# Redesigning a nanobody against an AraC-type arabinose-binding/dimerisation domain

The target, an AraC-type arabinose-binding/dimerisation domain-containing protein from Balneolales (possibly just one domain of it): MAVRCEITYPSGDQFPERGILSETVHKNDHTALVVMHLAPGEELNEHTSKFPVWIQTMDGQGVLKTPTEEHEMRPGTWIFLNPSEEHAVYPSGDRILRFALVIMK

The starting binder, a 116-residue nanobody: QVQLQESGGGLVQPGGSLRLSCAASGDIFFSLKSGWYRQSPGKQRELVATIGSSGRTYHVYSVKGRFTISRENAKNAWYLQMNSLKPEDTGVYYCHAYFVAEDLSWGQGTQVTVSS

Backbone model:
């Protein structure tokens, strides 16, 4: 049997919620790959993840805040968050902030 | 992989109050939108109220001013305070939520009966 990469085009239509779109690209027992879209003025309020997460900024600009640090999000930036690290994400400027989450279980 | 559990339903007289709770457990990353639907016998499930990740709420006209949705992000829980209950509020109340990396999730339902 061939090993293959599973490629899924995101849909994003399950909730008609303006400003934040979460599109799952791939999910299995070990990982989830998600693309987030935040319109200007939207934010992910302080939250934590049960799992470690890599965040890679794809487009736009923003800031990721933790209780102790602020990190600029520019296309190509990688940020790693340990499990249970509180963080929030704020788009900057007038463009959509688009970033990938690699959630490791 | 995310489970939702309602509680707080029951039998109450017209004009009375109940508070429904929904608790989420499992592989939770972040809840984008949460809410409550209800279903009376022989009718389709209908929206009651929603609350977004920023705390913005929406209530359908028939419950506005009587029902209040709220959430506790730290507990992955949300609530429906139901006041001034009427017989037409009788039905099974379902919580629901949309989570990052998970599809839409529904609870099992909790019965609310408003009867004299």
């Amino acid at each position: 049997m061939a090993v293959r990469c599973e490629i899924t085009y995101p849909s994003g239509d399950q909730f008609p919620e303006r400003g934040i779109l979460s599109e799952t690209v791939h999910k299995n027992d070990h990982t989830a790959l998600v693309v987030m879209h935040l319109a200007p003025g939207e934010e992910l309020n302080e939250h934590t993840s049960k799992f470690p997460v890599w965040i890679q900024t794809m487009d736009g600009q923003g800031v990721l805040k933790t209780p102790t640090e602020e990190h600029e999000m520019r296309p190509g930036t990688w940020i790693f968050l340990n499990p249970s690290e509180e963080h929030a994400v704020y788009p900057s400027g007038d463009r959509i902030l688009r970033f990938a989450l690699v959630i490791m279980k | 992989q995310v489970q939702l559990q309602e509680s707080g339903g029951g039998l109450v007289q017209p004009g009375g109050s109940l508070r429904l709770s929904c608790a989420a457990s499992g592989d939770i990353f972040f809840s984008l939108k949460s809410g409550w639907y209800r279903q009376s016998p022989g009718k389709q499930r209908e929206l009651v109220a929603t609350i977004g990740s920023s705390g913005r709420t929406y209530h359908v006209y028939s419950v506005k001013g009587r029902f209040t949705i709220s959430r506790e992000n730290a507990k992955n829980a949300w609530y429906l305070q139901m006041n001034s209950l009427k017989p037409e509020d009788t039905g099974v109340y379902y919580c629901h939520a949309y989570f990052v990396a998970e599809d839409l999730s529904w609870g099992q339902g909790t019965q609310v009966t408003v009867s004299s």

The target site comprised strands bearing hydrophobic residues such as Ile20, Val34, Leu101 and Ile103, along with loops including Arg18–Gly19 and Pro40–Glu46. Numbering is sequential along each chain, rather than by an antibody scheme.

All structures and binding outcomes here were computed, not measured. Each trial modified the best design so far, called the baseline. The first baseline was the starting nanobody, which could not be placed reliably on the target.

## Trial 1: D27S, S53G and E102R

These replacements removed an acid from CDR1, removed a hydroxyl from CDR2 and reversed a charge in CDR3. The original residues had no assignable contacts. Together, the changes probably impaired binding in the model and were dropped. The variant's placement was also uncertain, leaving no structural explanation.

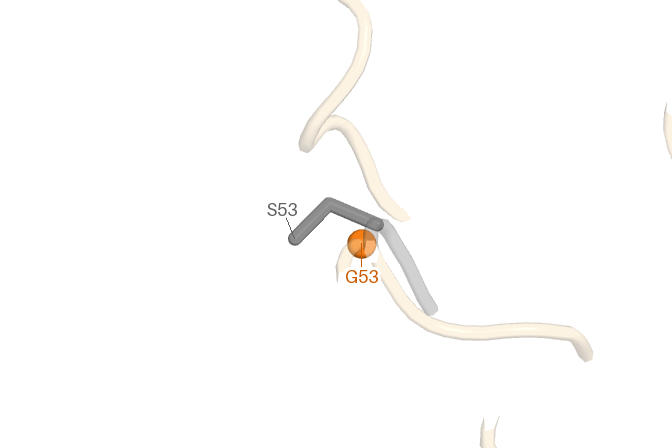
S53G, with the old binder laid onto the new pose and no target residue near enough to draw; close-ups show old side chains in gray, new ones in orange and target residues in blue. Throughout, dashed lines are the polar contacts of just the one model drawn; the description keeps to bonds found in a majority of the models.

## Trial 2: G26R

A long, positive side chain replaced the binder's Gly26 in CDR1, which had no known partner. Predicted affinity seemed lower than the baseline's, so glycine stayed. Arginine allows less backbone freedom, but without a dependable pose that remained only a possible cause.

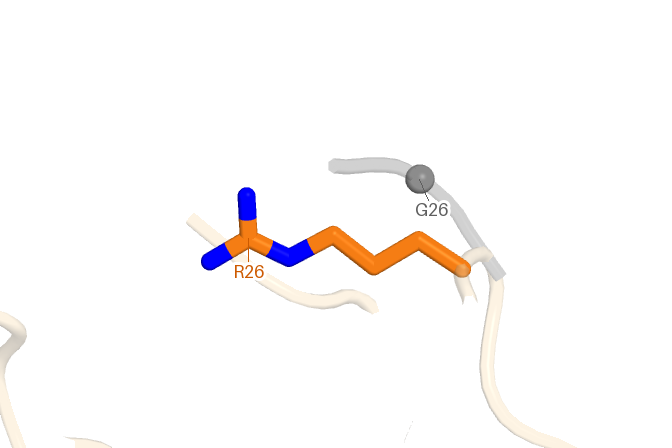
G26R, with the old binder laid onto the new pose and no target residue within drawing range.

## Trial 3: F29L, L32R and Y98W

In the still unplaced binder, CDR1 lost an aromatic ring and gained a charge, while CDR3 received a larger ring. The variant performed worse than the baseline in the prediction and was discarded. No convincing pose emerged, and no single replacement could be blamed.

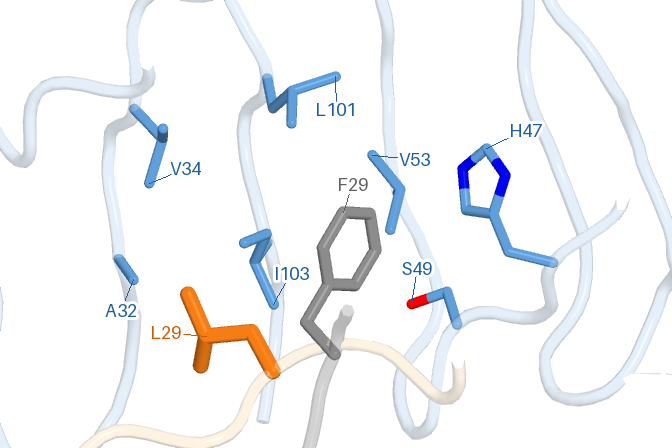
F29L with target residues including His47, Val53, Leu101 and Ile103.

## Trial 4: F29L, L32M and S54V

F29L returned, now with a flexible methionine in CDR1 and a branched valine in CDR2, again at positions without established contacts. Predicted affinity fell, and the starting sequence remained the baseline. The binding geometry was still too uncertain to say why.

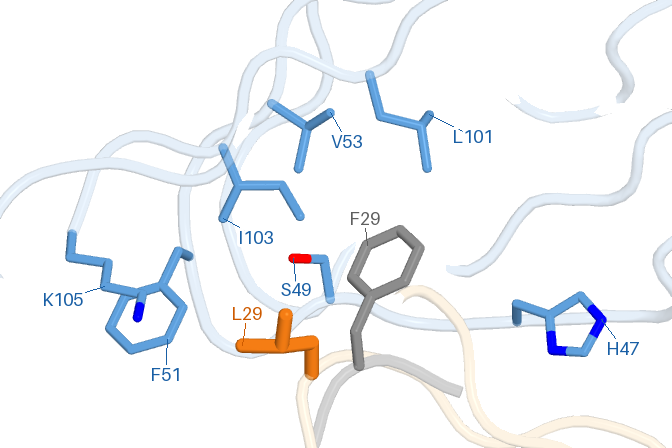
F29L with target residues including Ser49, Phe51, Val53 and Ile103.

## Trial 5: Y98E

The binder's Tyr98, near the beginning of CDR3 and without an identifiable partner, became glutamate. This raised predicted affinity, and the variant became the baseline.

A pose could now be read. Binder Phe29 and Phe30 lay against the target, and CDR2 and CDR3 also made contact. Glu98 itself held no consistent contact, so its benefit had no direct explanation at the interface.

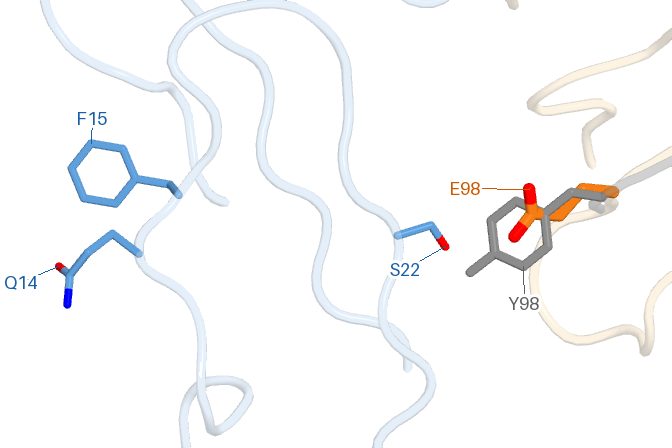
Y98E with target Gln14, Phe15 and Ser22.

## Trial 6: A101Y

The binder's Ala101 in CDR3 hydrogen-bonded through its backbone to target Lys27. Replacing it with tyrosine probably impaired binding severely, according to the prediction, and alanine was retained. The pose became unreliable. A backbone bond needs no particular side chain, so the ring may have been hard to accommodate in this version of the interface.

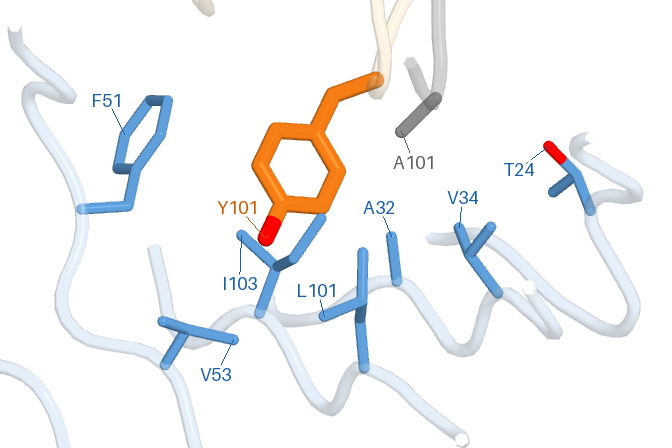
A101Y laid onto the earlier design's pose, with target Thr24, Ala32, Val34 and Ile103 among the residues drawn.

## Trial 7: V100W

The binder's Val100, also in CDR3, rested against target Val34. With tryptophan there, predicted affinity appeared far lower than the baseline's, and the replacement was rejected. The complex lost its defined arrangement, perhaps because a close fit between valines left little room for an indole.

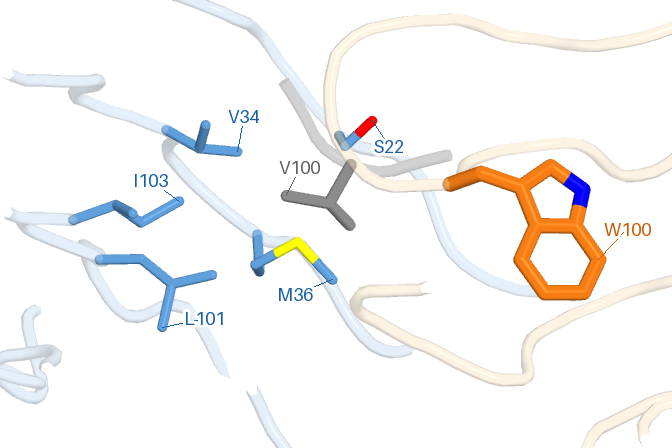
V100W with target Ser22, Val34, Met36, Leu101 and Ile103.

## Trial 8: R56G

The binder's Arg56 in CDR2 formed a salt bridge with target Glu42. The glycine variant was predicted to perform worse than the baseline, so arginine stayed. It could not be placed with confidence. Losing the positive partner for this acidic target loop was a likely cause, though added flexibility may have contributed.

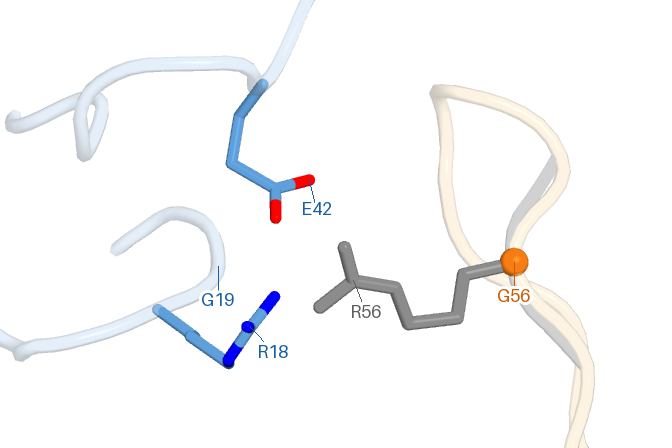
R56G laid onto the earlier design's pose, with target Arg18, Gly19 and Glu42.

## Trial 9: F29Y, F30W and K33Y

All of these lay in CDR1. Binder Phe29 contacted target Ser49, Val53, Leu101 and Ile103, binder Phe30 touched target Leu44, and binder Lys33 had no regular partner. Predicted affinity rose, and the whole set was carried forward.

Tyr29 gave up target Leu101 but added Thr48 and His87, hydrogen-bonding to the latter. Trp30 spread across target Leu44, His47, His87, Val89, Phe99 and Leu101 and bonded to the Asn45 backbone. Tyr33 lay against target Arg18 and Ile20 and bonded to their backbones. Elsewhere, binder Ser53 gained a bond to the target's Asn45 backbone, and binder Glu98 formed a salt bridge with target Arg18.

Rings that both cover hydrophobic surface and offer a hydrogen bond plausibly suited this mixed patch, although the trial did not separate their contributions.

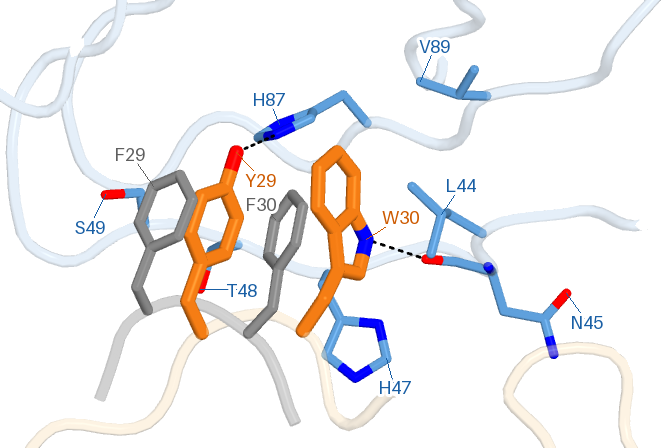
F29Y and F30W with target Leu44, Asn45, His47, Thr48, Ser49, His87 and Val89.

## Trial 10: A101Y

Tyrosine was tried again at binder position 101, now alongside the remodelled CDR1. Alanine still made its backbone bond to target Lys27. The replacement sharply lowered predicted affinity and was not kept. Once more the pose was uncertain, suggesting that the new CDR1 aromatics were not enough to accommodate this ring.

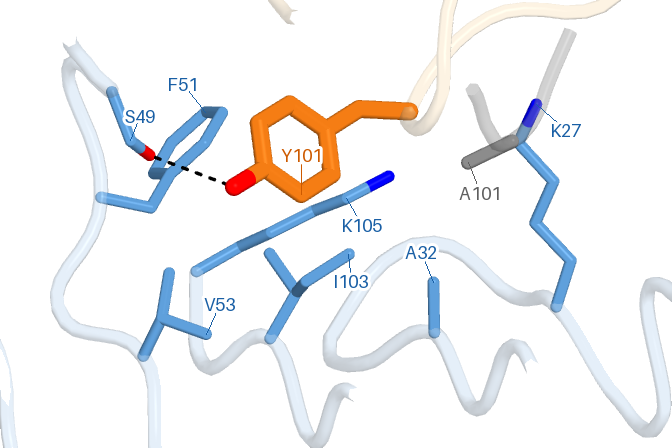
A101Y with target residues including Lys27, Ala32, Phe51 and Ile103.

## Trial 11: G52S

The binder's Gly52 in CDR2 had no persistent target contact. Serine probably improved binding in the model and entered the baseline.

Ser52 only grazed target Glu42, but its neighbours shifted. Binder Ser54 exchanged packing against target Glu43 for hydrogen bonds to that residue's backbone and to Glu42, while binder Ser53 lost its own backbone's bond to target Asn45. Binder Tyr29 regained target Leu101. The benefit may therefore have been indirect, with serine settling CDR2 against the acidic loop.

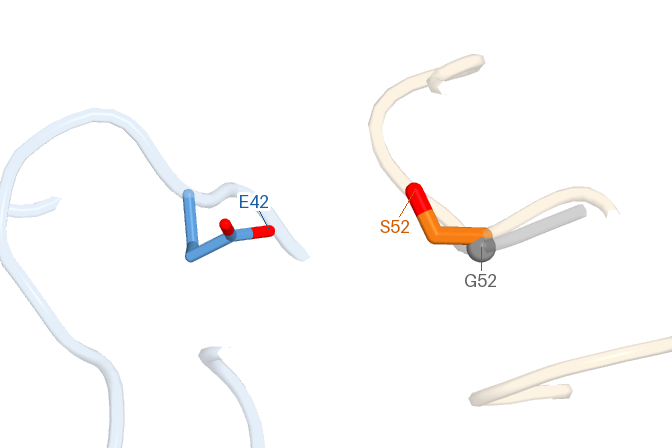
G52S with target Glu42.

## Trial 12: A101Y

The same CDR3 replacement was made with Ser52 in place, and binder Ala101 still bonded through its backbone to target Lys27. Predicted affinity seemed far below the baseline's, so alanine remained. No trustworthy pose survived. G52S had apparently not made the interface receptive to this tyrosine either.

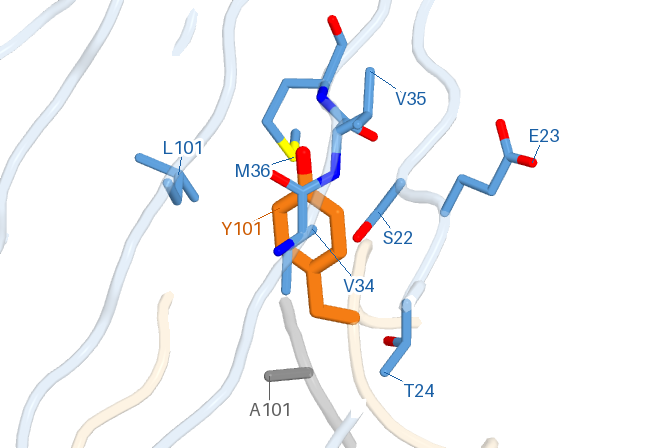
A101Y laid onto the earlier design's pose, with target Ser22, Thr24, Val34 and Met36 among the residues drawn.

## Trial 13: S31I, S54G and A101Y

Binder Ser31 in CDR1 had no stable contact, Ser54 in CDR2 bonded to target Glu42 and the Glu43 backbone, and Ala101 kept its bond to target Lys27. The combined variant performed better than the baseline in the prediction, and all three replacements were adopted.

Tyr101 preserved the backbone bond and packed against target Ala32 and Ile103. Gly54 made a backbone-to-backbone bond with target Glu43, while Ile31 found no steady partner. Binder Val100 gained a backbone bond to target Ser22. Binder Asp27 lost contact with target Phe51, and binder Ser53 lost its bond to the target's Glu43 backbone.

Since A101Y alone had repeatedly been unfavorable, S31I, S54G or both may have let the binder settle where the ring fitted. The contacts did not reveal which.

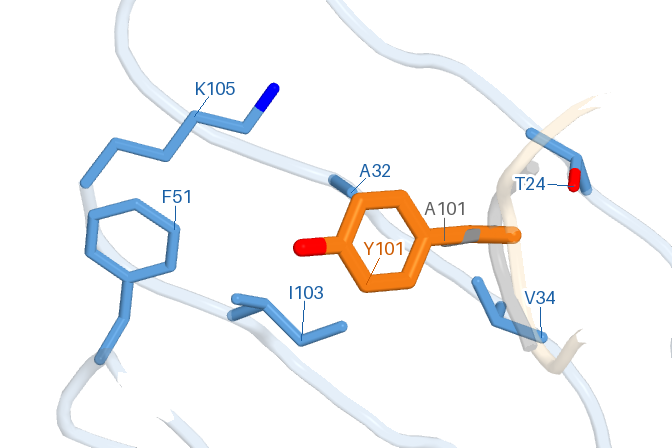
A101Y with target residues including Ala32, Val34, Phe51 and Ile103.

## Trial 14: Y29N

Binder Tyr29 packed against target Thr48, Ser49, Val53, His87, Leu101 and Ile103. It also hydrogen-bonded to His87 and, through its backbone, to His47. With asparagine, predicted affinity fell steeply, so tyrosine was kept.

Asn29 merely brushed target His47, Thr48 and Ser49. Binder Trp30, Ser53 and framework Asn73 also lost bonds to target Asn45. A short amide probably could not fill the ring's hydrophobic space, loosening the neighbouring contacts as well.

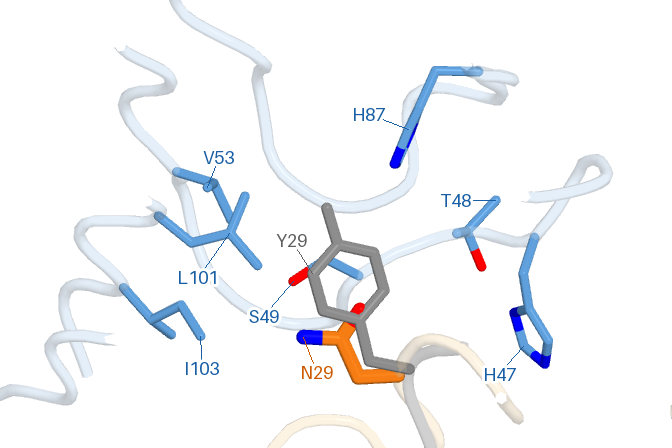
Y29N with target His47, Thr48, Ser49, Val53, His87, Leu101 and Ile103.

## Trial 15: W30H

Binder Trp30 covered target Leu44, His47, His87 and Val89 and bonded to the Asn45 backbone. Histidine lowered predicted affinity greatly and was rejected.

His30 retained only target His47. Binder Tyr29 lost its backbone bond to that residue and its contact with target Leu101, and binder Asp27 stopped packing against target Lys50. A new contact between binder Tyr101 and target Lys27 did not compensate. The smaller, more polar ring probably could not span this patch.

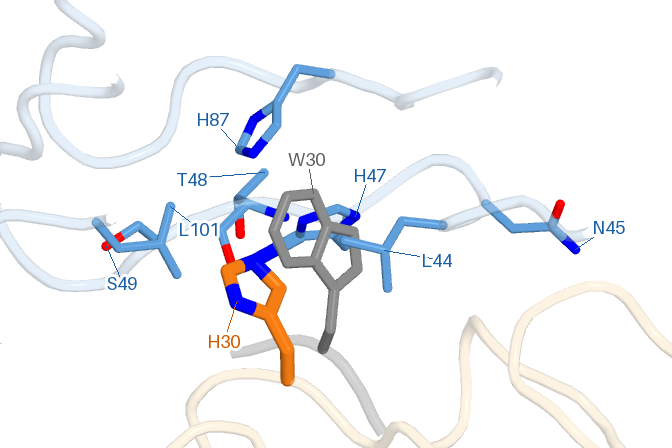
W30H with target residues including Leu44, Asn45, His47 and His87.

## Trial 16: L32N

Binder Leu32 in CDR1 sat against target Ile20, Ser22 and Met36. Asparagine, similar in size but polar, probably impaired binding severely in the model, and leucine stayed.

Asn32 hydrogen-bonded to target Thr24 instead. Binder Asp27 lost its salt bridge and packing with target Lys50, and binder Tyr101 left target Ala32. The new bond seemed a poor exchange for hydrophobic contact with isoleucine and methionine.

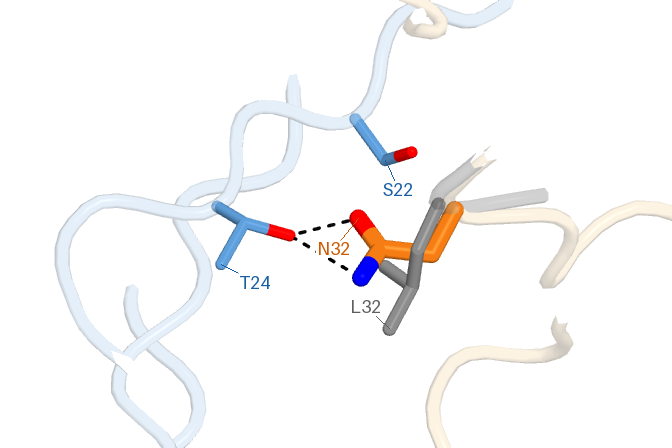
L32N, with the old binder laid onto the new pose, beside target Ser22 and Thr24.

## Trial 17: S53F

Binder Ser53 in CDR2 touched target Leu44 and hydrogen-bonded to both the side chain and backbone of Asn45. The phenylalanine variant's predicted affinity appeared far lower than the baseline's, and it was discarded. Its placement was unreliable. Phenylalanine removed the hydroxyl and added bulk, either of which could have upset this close polar fit.

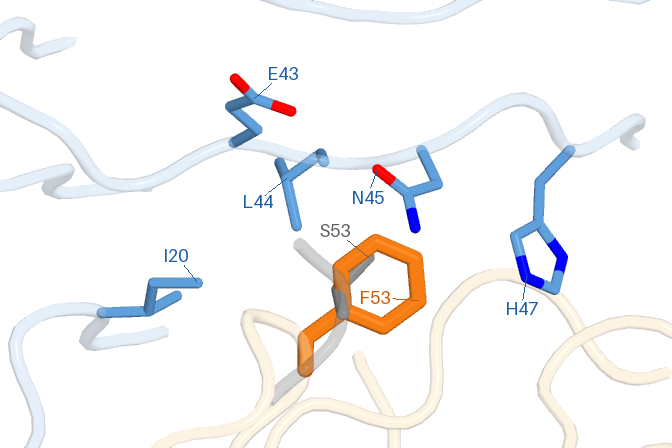
S53F with target Ile20, Glu43, Leu44, Asn45 and His47.

## Trial 18: L104D

Binder Leu104, late in CDR3 and without a lasting target contact, became aspartate. The variant was predicted to perform better than the baseline and replaced it. Asp104 made no lasting contact either, and binder Arg56 lost a bond to the target's Gly41 backbone. The contacts did not explain the gain.

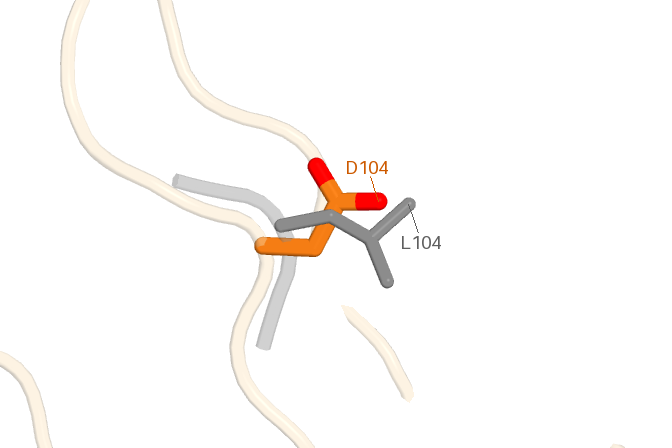
L104D, with no target residue close enough to draw.

## The resulting design

The best design overall carried F29Y, F30W, S31I, K33Y, G52S, S54G, Y98E, A101Y and L104D. It was predicted to bind far better than the start, with moderate confidence in the modelled interface.

Its sequence: QVQLQESGGGLVQPGGSLRLSCAASGDIYWILYSGWYRQSPGKQRELVATISSGGRTYHVYSVKGRFTISRENAKNAWYLQMNSLKPEDTGVYYCHAEFVYEDDSWGQGTQVTVSS

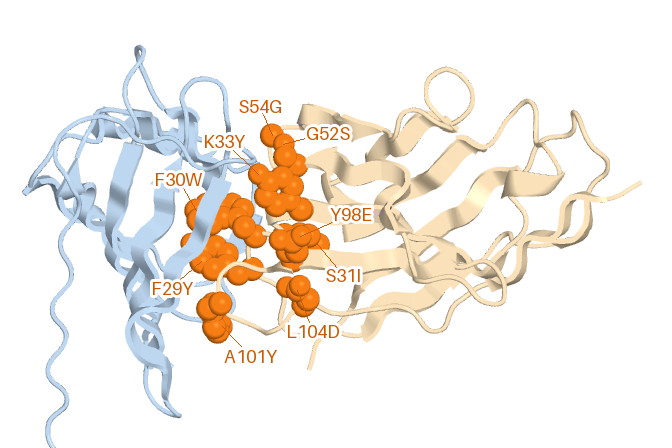
The final complex, with the target pale blue, the binder pale orange and side chains that differ from the start as orange spheres.

## What this target wants from a binder

The predictions favored a hydrophobic core supplied by CDR1. Binder Tyr29 reached target Leu101 and Ile103 while bonding to His87, Trp30 covered target Leu44, His47, His87 and Val89, and Leu32 met target Ile20 and Met36. Large aromatics suited positions 29 and 30, and an aliphatic side chain suited 32. Binder Tyr33 extended the interface to target Arg18 and Ile20, though it was never tested alone.

In CDR2, the models favored small residues at 52–54, notably Ser53 against target Asn45, with Arg56 facing target Glu42. In CDR3 they favored compact Val100 against target Val34, and accepted Tyr101 only in company with S31I and S54G. Binder Asp27, Glu98 and Glu102 formed salt bridges with target Lys50, Arg18 and Lys27, respectively. Asp104 was favored without a clear structural reason.

The predictions argued against smaller or more polar side chains at binder positions 29, 30 and 32, bulky rings at 53 or 100, and removal of Arg56.